The target is a HutD-family protein from Amnibacterium flavum.

Target sequence: MRFDDYVVMGWANGLGETREIRRSPAEGVFDWRLSMATVTGPAPFSPFDGVTRTLAVVAGGALDLTVDGVVSRLEVGGPAFEFSGGSPAHATPVGEPVLDLNLMVRGRLSGSIHPVQGRVAPGDGISFLVSLDTSMKTPYGELGLLDAVEVHRTFDCAGSGYLVRIAG

Starting binder sequence: MPLFSHTPDDEREARRLLRRNYPGLSEREIDRLVEIARRVTGYERREARRILRREARRAGISEGAVDFFWILLFRR

The predicted pose of the binder on its target:
């Protein structure tokens, strides 16, 4: 999957844009959804009942994520933050706009986002590698910046990325 | 203070991503964004961003496209 294949949708509140990488099922109510969003100013998250969200920052500055009144700072390429989609949440860029990576999983599915460099190992379910480099060579081809590929085996590659895992 | 810089690889990827994500931008508008970014290399990062946003606005380029372009060049 290339970044240019992502489906772009504006936020209902007009404060950002979402780029859907993949969902399952492809239509209707999703079991899981992987997306990116541009955050240029303080923005609330729409609630999603029964959903667990995991958020990471893939480009730009830092992002202050407030969930249930508690602030956590997310940085590019740093640890992701998991929270309930039903919780009151909002995000505030710290001086610079950001692009975030968002995973939503429903029900008993579990999801994670982890920074990786050098070694990429898929989970038991479905896994994606998101490139944070301008060129990342993989067994599936070369990834440009923010491209994603489904990962089916362990491999070594130079560069930095986020490994997304979904299992259930 | 952090200084603004970017590479030819950054420019290539930013152009690719702008074309795909903002199909209403002309090649001339994308060239303008890259031209401004090259001109502000070595500036303090806040000032570089301020100049980019100002000059892009004068050229009629949407704030969304400018912010997206800035994010892609700033990610390093």

All structures here are predicted, and every verdict on binding comes from scoring their interfaces rather than from measurement.

Design 1 makes the edits E13Y and R49Q. Binder Glu13 lies against target Thr134 and Leu145, hydrogen-bonding to the latter's backbone, while binder Arg49 rests on target Pro97. The design comes out behind in the prediction. It has no reliable binding pose, so neither edit can be singled out.

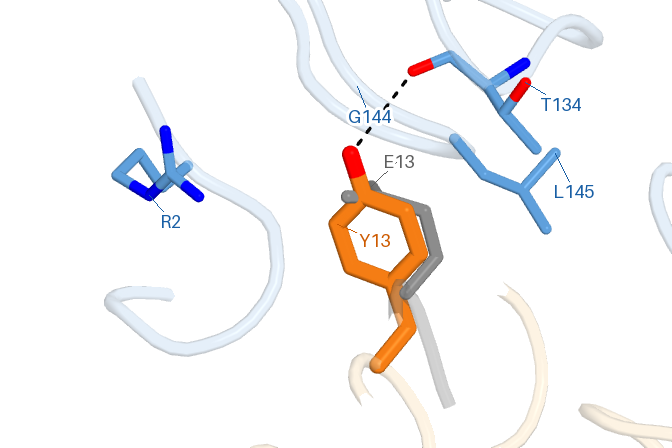
E13Y near target Thr134 and Leu145, with the old side chain gray, the new one orange and target residues blue. Each close-up shows one of several predicted models, with close polar atoms joined by dashes; the text goes by what most predictions agree on, which may be fewer bonds.

Design 2 returns to the starting binder with E13D, R45E and R49T, altering the same two positions plus Arg45, which forms a salt bridge with target Glu96. Predicted affinity decreases. No dependable pose emerges; repulsion between the new glutamate and target Glu96 is one plausible cause.

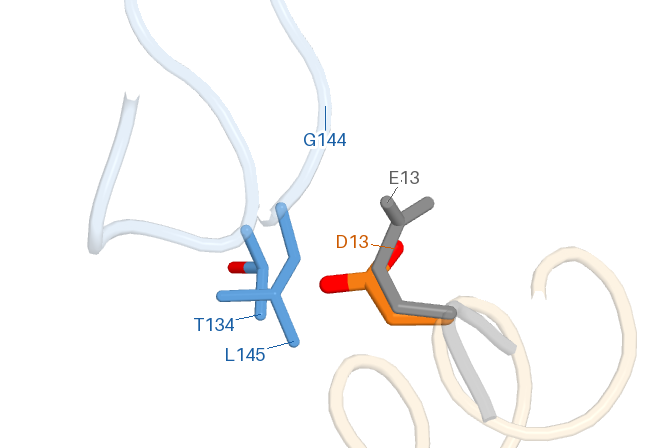
E13D, laid onto the earlier pose, near target Thr134 and Leu145.

Design 3 combines E13D with R16N and R20K, all in the first helix. Arg16 pairs with target Asp147 and hydrogen-bonds to the target's Leu145 backbone, and Arg20 pairs with target Asp4. The combination is computed to be unfavorable. Its placement is uncertain, perhaps because shorter side chains reach these partners poorly and asparagine lacks a charge.

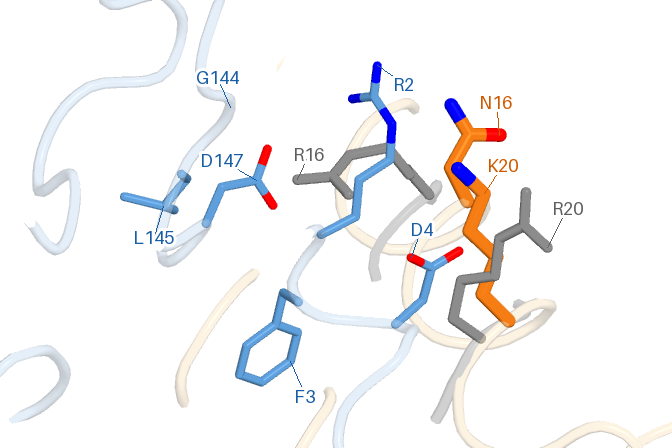
R20K and R16N near target Asp4, Leu145 and Asp147.

Design 4 carries R16F, L17I and I71Y. Besides Arg16, it replaces Leu17, which touches target Phe3 and Leu145, and Ile71, which sits in the fourth helix against target Ala59, Pro97 and Val98. It is inferior by the score. The complex is not reliably modelled; a lost salt bridge or crowding by tyrosine could contribute.

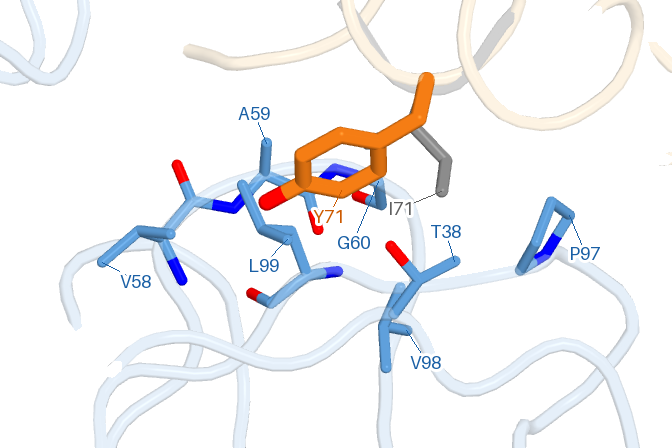
I71Y, laid onto the earlier pose, near target Ala59, Pro97 and Val98.

Design 5 introduces R16K, F68Q and I71K, revisiting Arg16 and Ile71 and replacing Phe68, which contacts target Phe3 and Arg19. Predicted affinity falls. No clear pose is found, and lysine's charge probably suits the nonpolar surroundings of position 71 poorly.

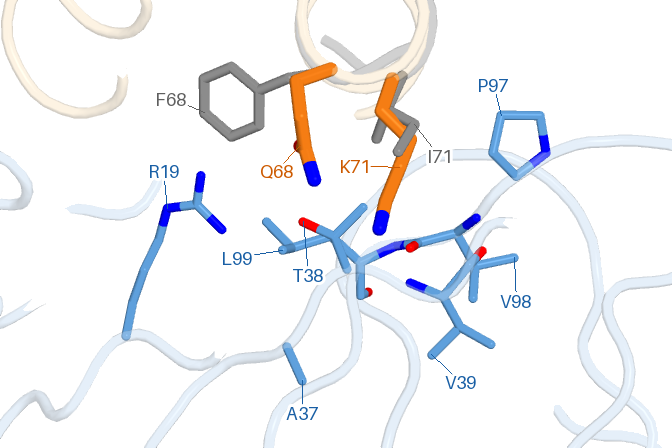
I71K and F68Q, laid onto the earlier pose, near target Arg19, Thr38 and Pro97.

Design 6 applies E13S, R49P and I71F, changing the residue beside target Leu145 and two that meet target Pro97. It comes out behind the starting binder in the prediction. The pose is again uncertain. Proline may disturb the third helix, and phenylalanine may fit less well than isoleucine.

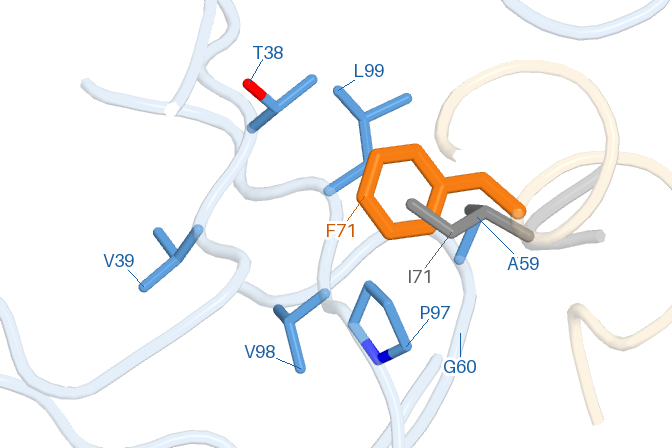
I71F near target Ala59, Pro97 and Leu99.

Design 7 pairs D9Y with R49F. Asp9 only grazes target Thr134, and Arg49 rests on target Pro97. Predicted affinity increases, making this the best design so far. Tyr9 lies against target Thr134 and hydrogen-bonds to its backbone, while Phe49 keeps the proline contact. Aromatic rings often stack well on proline, although either edit could explain the gain.

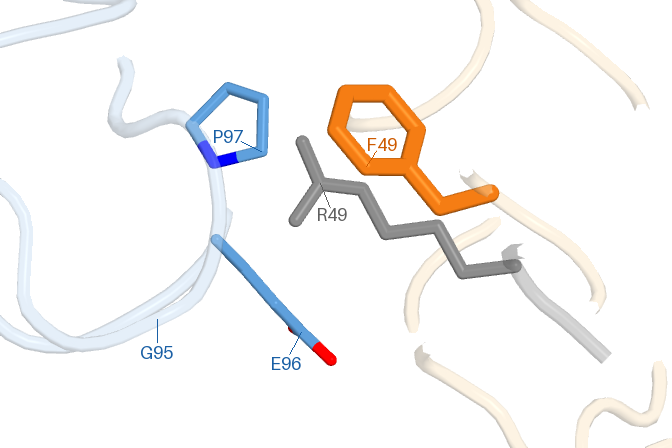
R49F beside target Gly95, Glu96 and Pro97.

Design 8 adds N21R, D67E and F69V to design 7. Asn21 hydrogen-bonds to target Arg19, Asp67 touches target Thr40 and Pro97, and Phe69 has no consistent partner on the target. The design is far inferior by the score. It lacks a trustworthy pose, possibly because Arg21 brings a positive charge next to target Arg19.

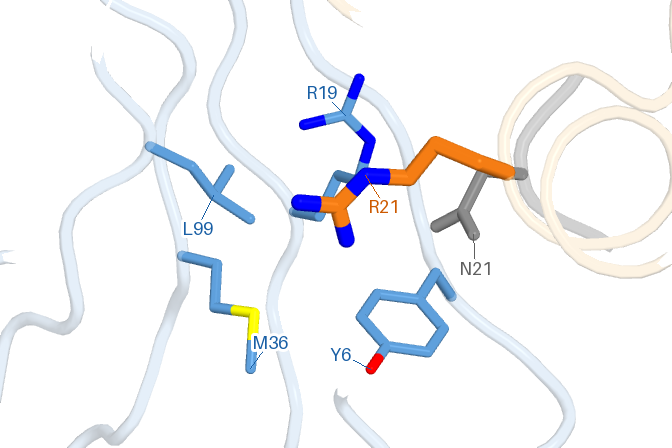
N21R, laid onto the earlier pose, near target Tyr6, Arg19 and Met36.

Design 9 makes Y9W and R16K, replacing the tyrosine at target Thr134 and the arginine paired with target Asp147. The pair is computed to be unfavorable relative to design 7. With no settled pose the cause is unclear, though lysine preserves arginine's charge without its hydrogen-bonding geometry.

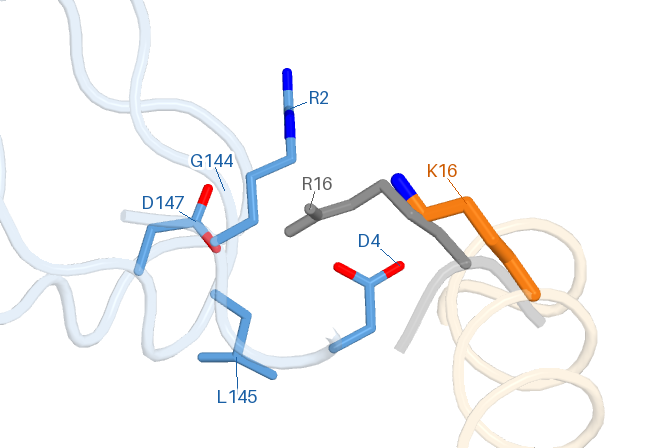
R16K near target Asp4, Leu145 and Asp147.

Design 10 combines F4R, N21Y and F68P. Phe4 is in a loop without lasting target contact, Asn21 meets target Arg19, and Phe68 touches target Arg19 and Leu99. Predicted affinity decreases sharply. The binder cannot be placed reliably, and proline within the fourth helix is a likely liability.

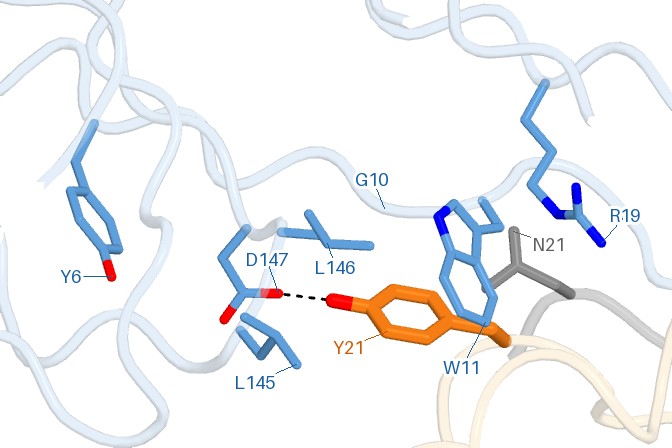
N21Y near target Tyr6, Arg19 and Leu146.

Design 11 carries E13A, N21F and L72I. In design 7, Glu13 only brushes target Thr134, Gly144 and Leu145, Asn21 hydrogen-bonds to target Arg19, and Leu72 lightly touches target Leu145 and Leu146. The design comes out ahead in the prediction and becomes the best design so far. Phe21 lies against target Arg19 and hydrogen-bonds to it through the binder's backbone. Ala13 makes no persistent contact, Ile72 remains marginal, and binder Trp70 gains a hydrogen bond to target Glu96. An aromatic face beside the arginine may help, but no edit is tested alone.

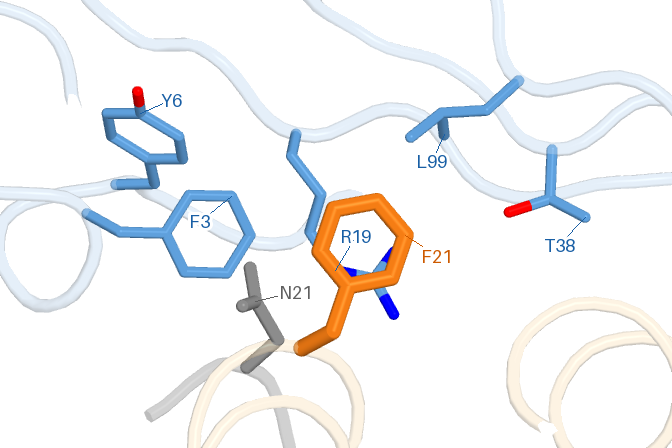
N21F near target Phe3, Tyr6 and Arg19.

Design 12 builds on this with Y9D, G64L and F68Q. Tyr9 now barely reaches target Thr134, Gly64 skims target Thr38 and Thr40, and Phe68 contacts target Leu99 and Leu146. The edits are computed to be favorable and are carried forward. Leu64 reaches target Gly16 and Glu17, probably filling space that glycine leaves empty, and Gln68 hydrogen-bonds to target Thr38. The restored Asp9 stays peripheral. F68Q also appears in design 5, so its value cannot be read apart from the accompanying edits.

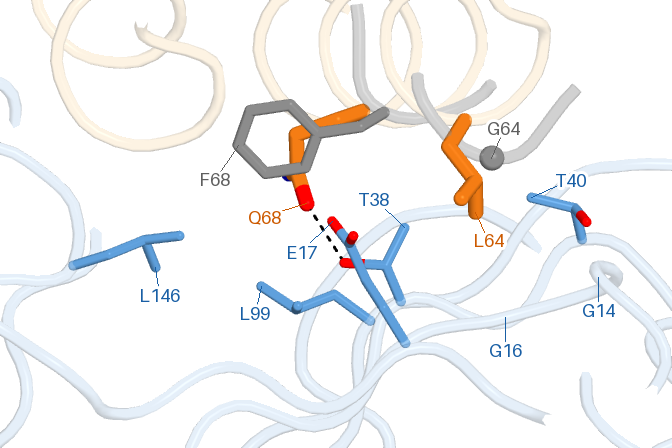
F68Q and G64L near target Gly16, Glu17, Thr38 and Thr40.

Design 13 makes F21Q, E63P and D67A. Phe21 by now nestles among target Tyr6, Arg19, Met36 and Leu146, Glu63 has no regular contact, and Asp67 touches target Thr40 and Pro97. It is inferior to design 12 by the score. Gln21 hydrogen-bonds to target Arg19 and the backbone of target Phe3 and Asp4, Pro63 grazes target Thr40, and Ala67 retains only the proline contact. The new hydrogen bonds may not compensate for lost nonpolar packing.

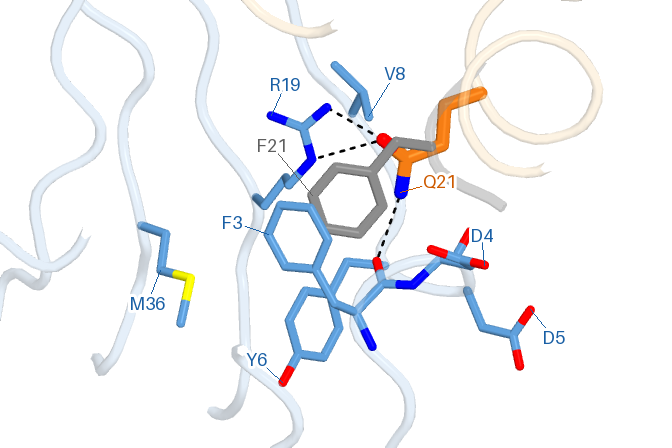
F21Q near target Phe3, Asp4, Val8 and Arg19.

Design 14 pairs H6F with E63P, at a loop position and a fourth-helix position that neither engages the target consistently. It comes out far behind design 12 in the prediction. No credible pose remains. Lost contacts do not explain this, and an effect on the binder's own fold is possible.

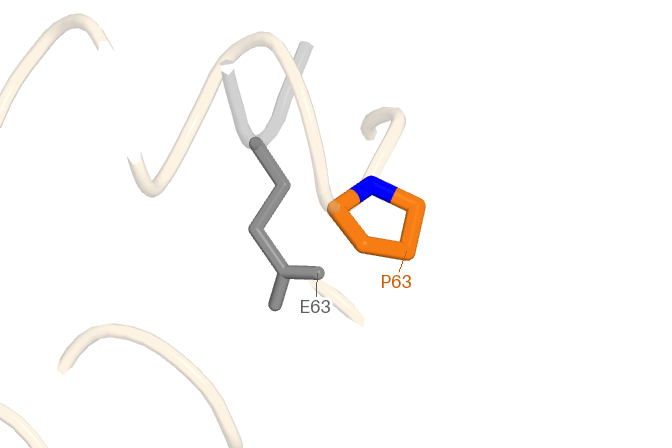
E63P, with no target residue close enough to be drawn.

Design 15 introduces V40I in the second helix and Y43M and S62D in loops, all without sustained target contact. Predicted affinity increases over design 12, and the edits are kept. The new residues also stay off the interface, although binder Leu64 gains contact with target Thr40. Any benefit is presumably indirect.

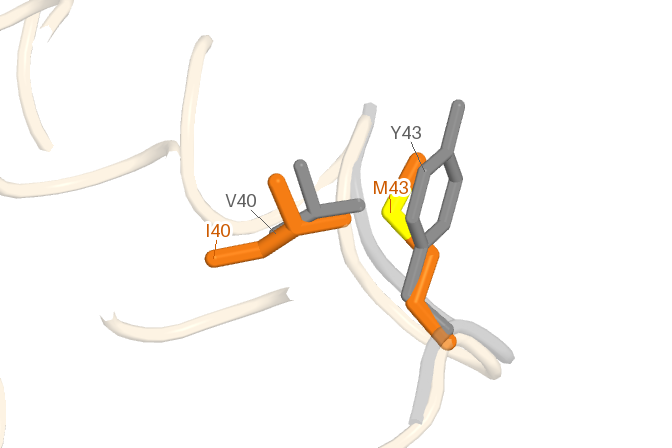
V40I and Y43M, with no target residue close enough to be drawn.

Design 16 applies R20K, D67T and W70F. Arg20 hydrogen-bonds to the target's Asp4 backbone and pairs with target Asp147, Asp67 touches target Thr40 and Pro97, and Trp70 lies against target Glu96 and Pro97, hydrogen-bonding to the glutamate. The set is computed to be strongly unfavorable relative to design 15. Lys20 keeps only the salt bridge, Thr67 keeps only the proline contact, and Phe70 scarcely reaches target Glu96. Losing the indole NH and arginine's additional hydrogen bond probably contributes.

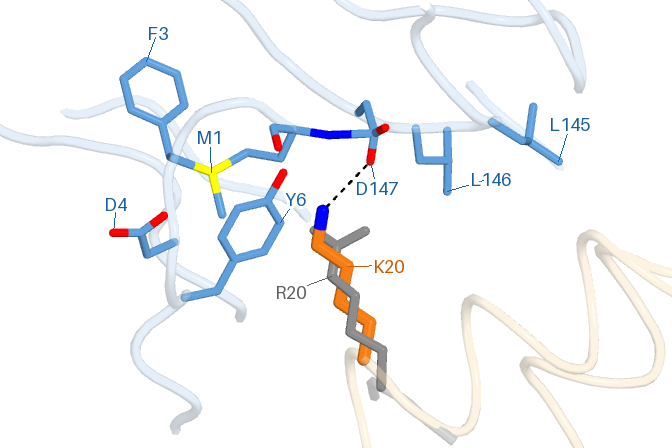
R20K near target Asp4 and Asp147.

Design 15 is the best overall, with a confidently modelled interface and a score far superior to the starting binder's. It carries E13A, N21F, V40I, Y43M, R49F, S62D, G64L, F68Q and L72I.

Final binder sequence: MPLFSHTPDDERAARRLLRRFYPGLSEREIDRLVEIARRITGMERREAFRILRREARRAGIDELAVDQFWIILFRR

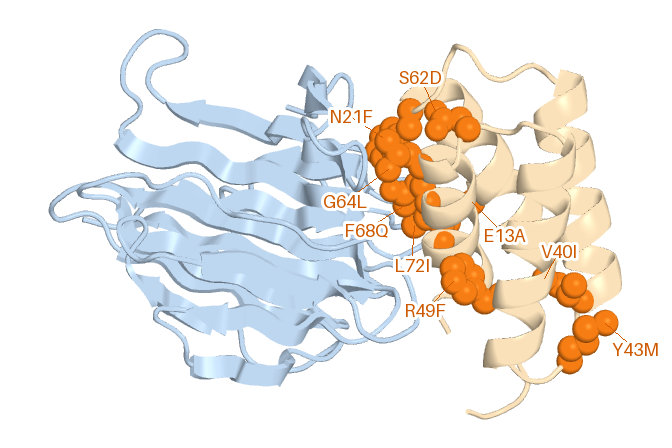
The final complex, with the target pale blue, the binder pale orange and side chains that differ from the start as orange spheres.

The predictions favor a largely nonpolar interface supported by specific polar contacts, although grouped edits leave individual contributions uncertain. On the binder, Ile71 fits the target's Ala59, Gly60 and Pro97 to Leu99 patch, with Phe49, Asp67 and Trp70 also meeting target Pro97. Phe21 supplies an aromatic ring among target Tyr6, Arg19, Met36 and Leu146, and Leu64 adds bulk near target Gly16, Glu17 and Thr40. Small Ala13 and aliphatic Leu17 and Ile72 gather around target Leu145.

The favored polar groups are binder Arg20 for target Asp4 and Asp147, Arg45 and Trp70 for target Glu96, Tyr22 for target Glu17, Gln68 for target Thr38, and Arg75 for the target's Leu132 backbone. The predictions argue against helical prolines, like charges facing target Arg19 or Glu96, and aromatic or charged replacements for binder Ile71. They also counsel keeping binder Arg16, Arg20 and Asp67, since every design that alters one of them falls behind, even when the charge is preserved.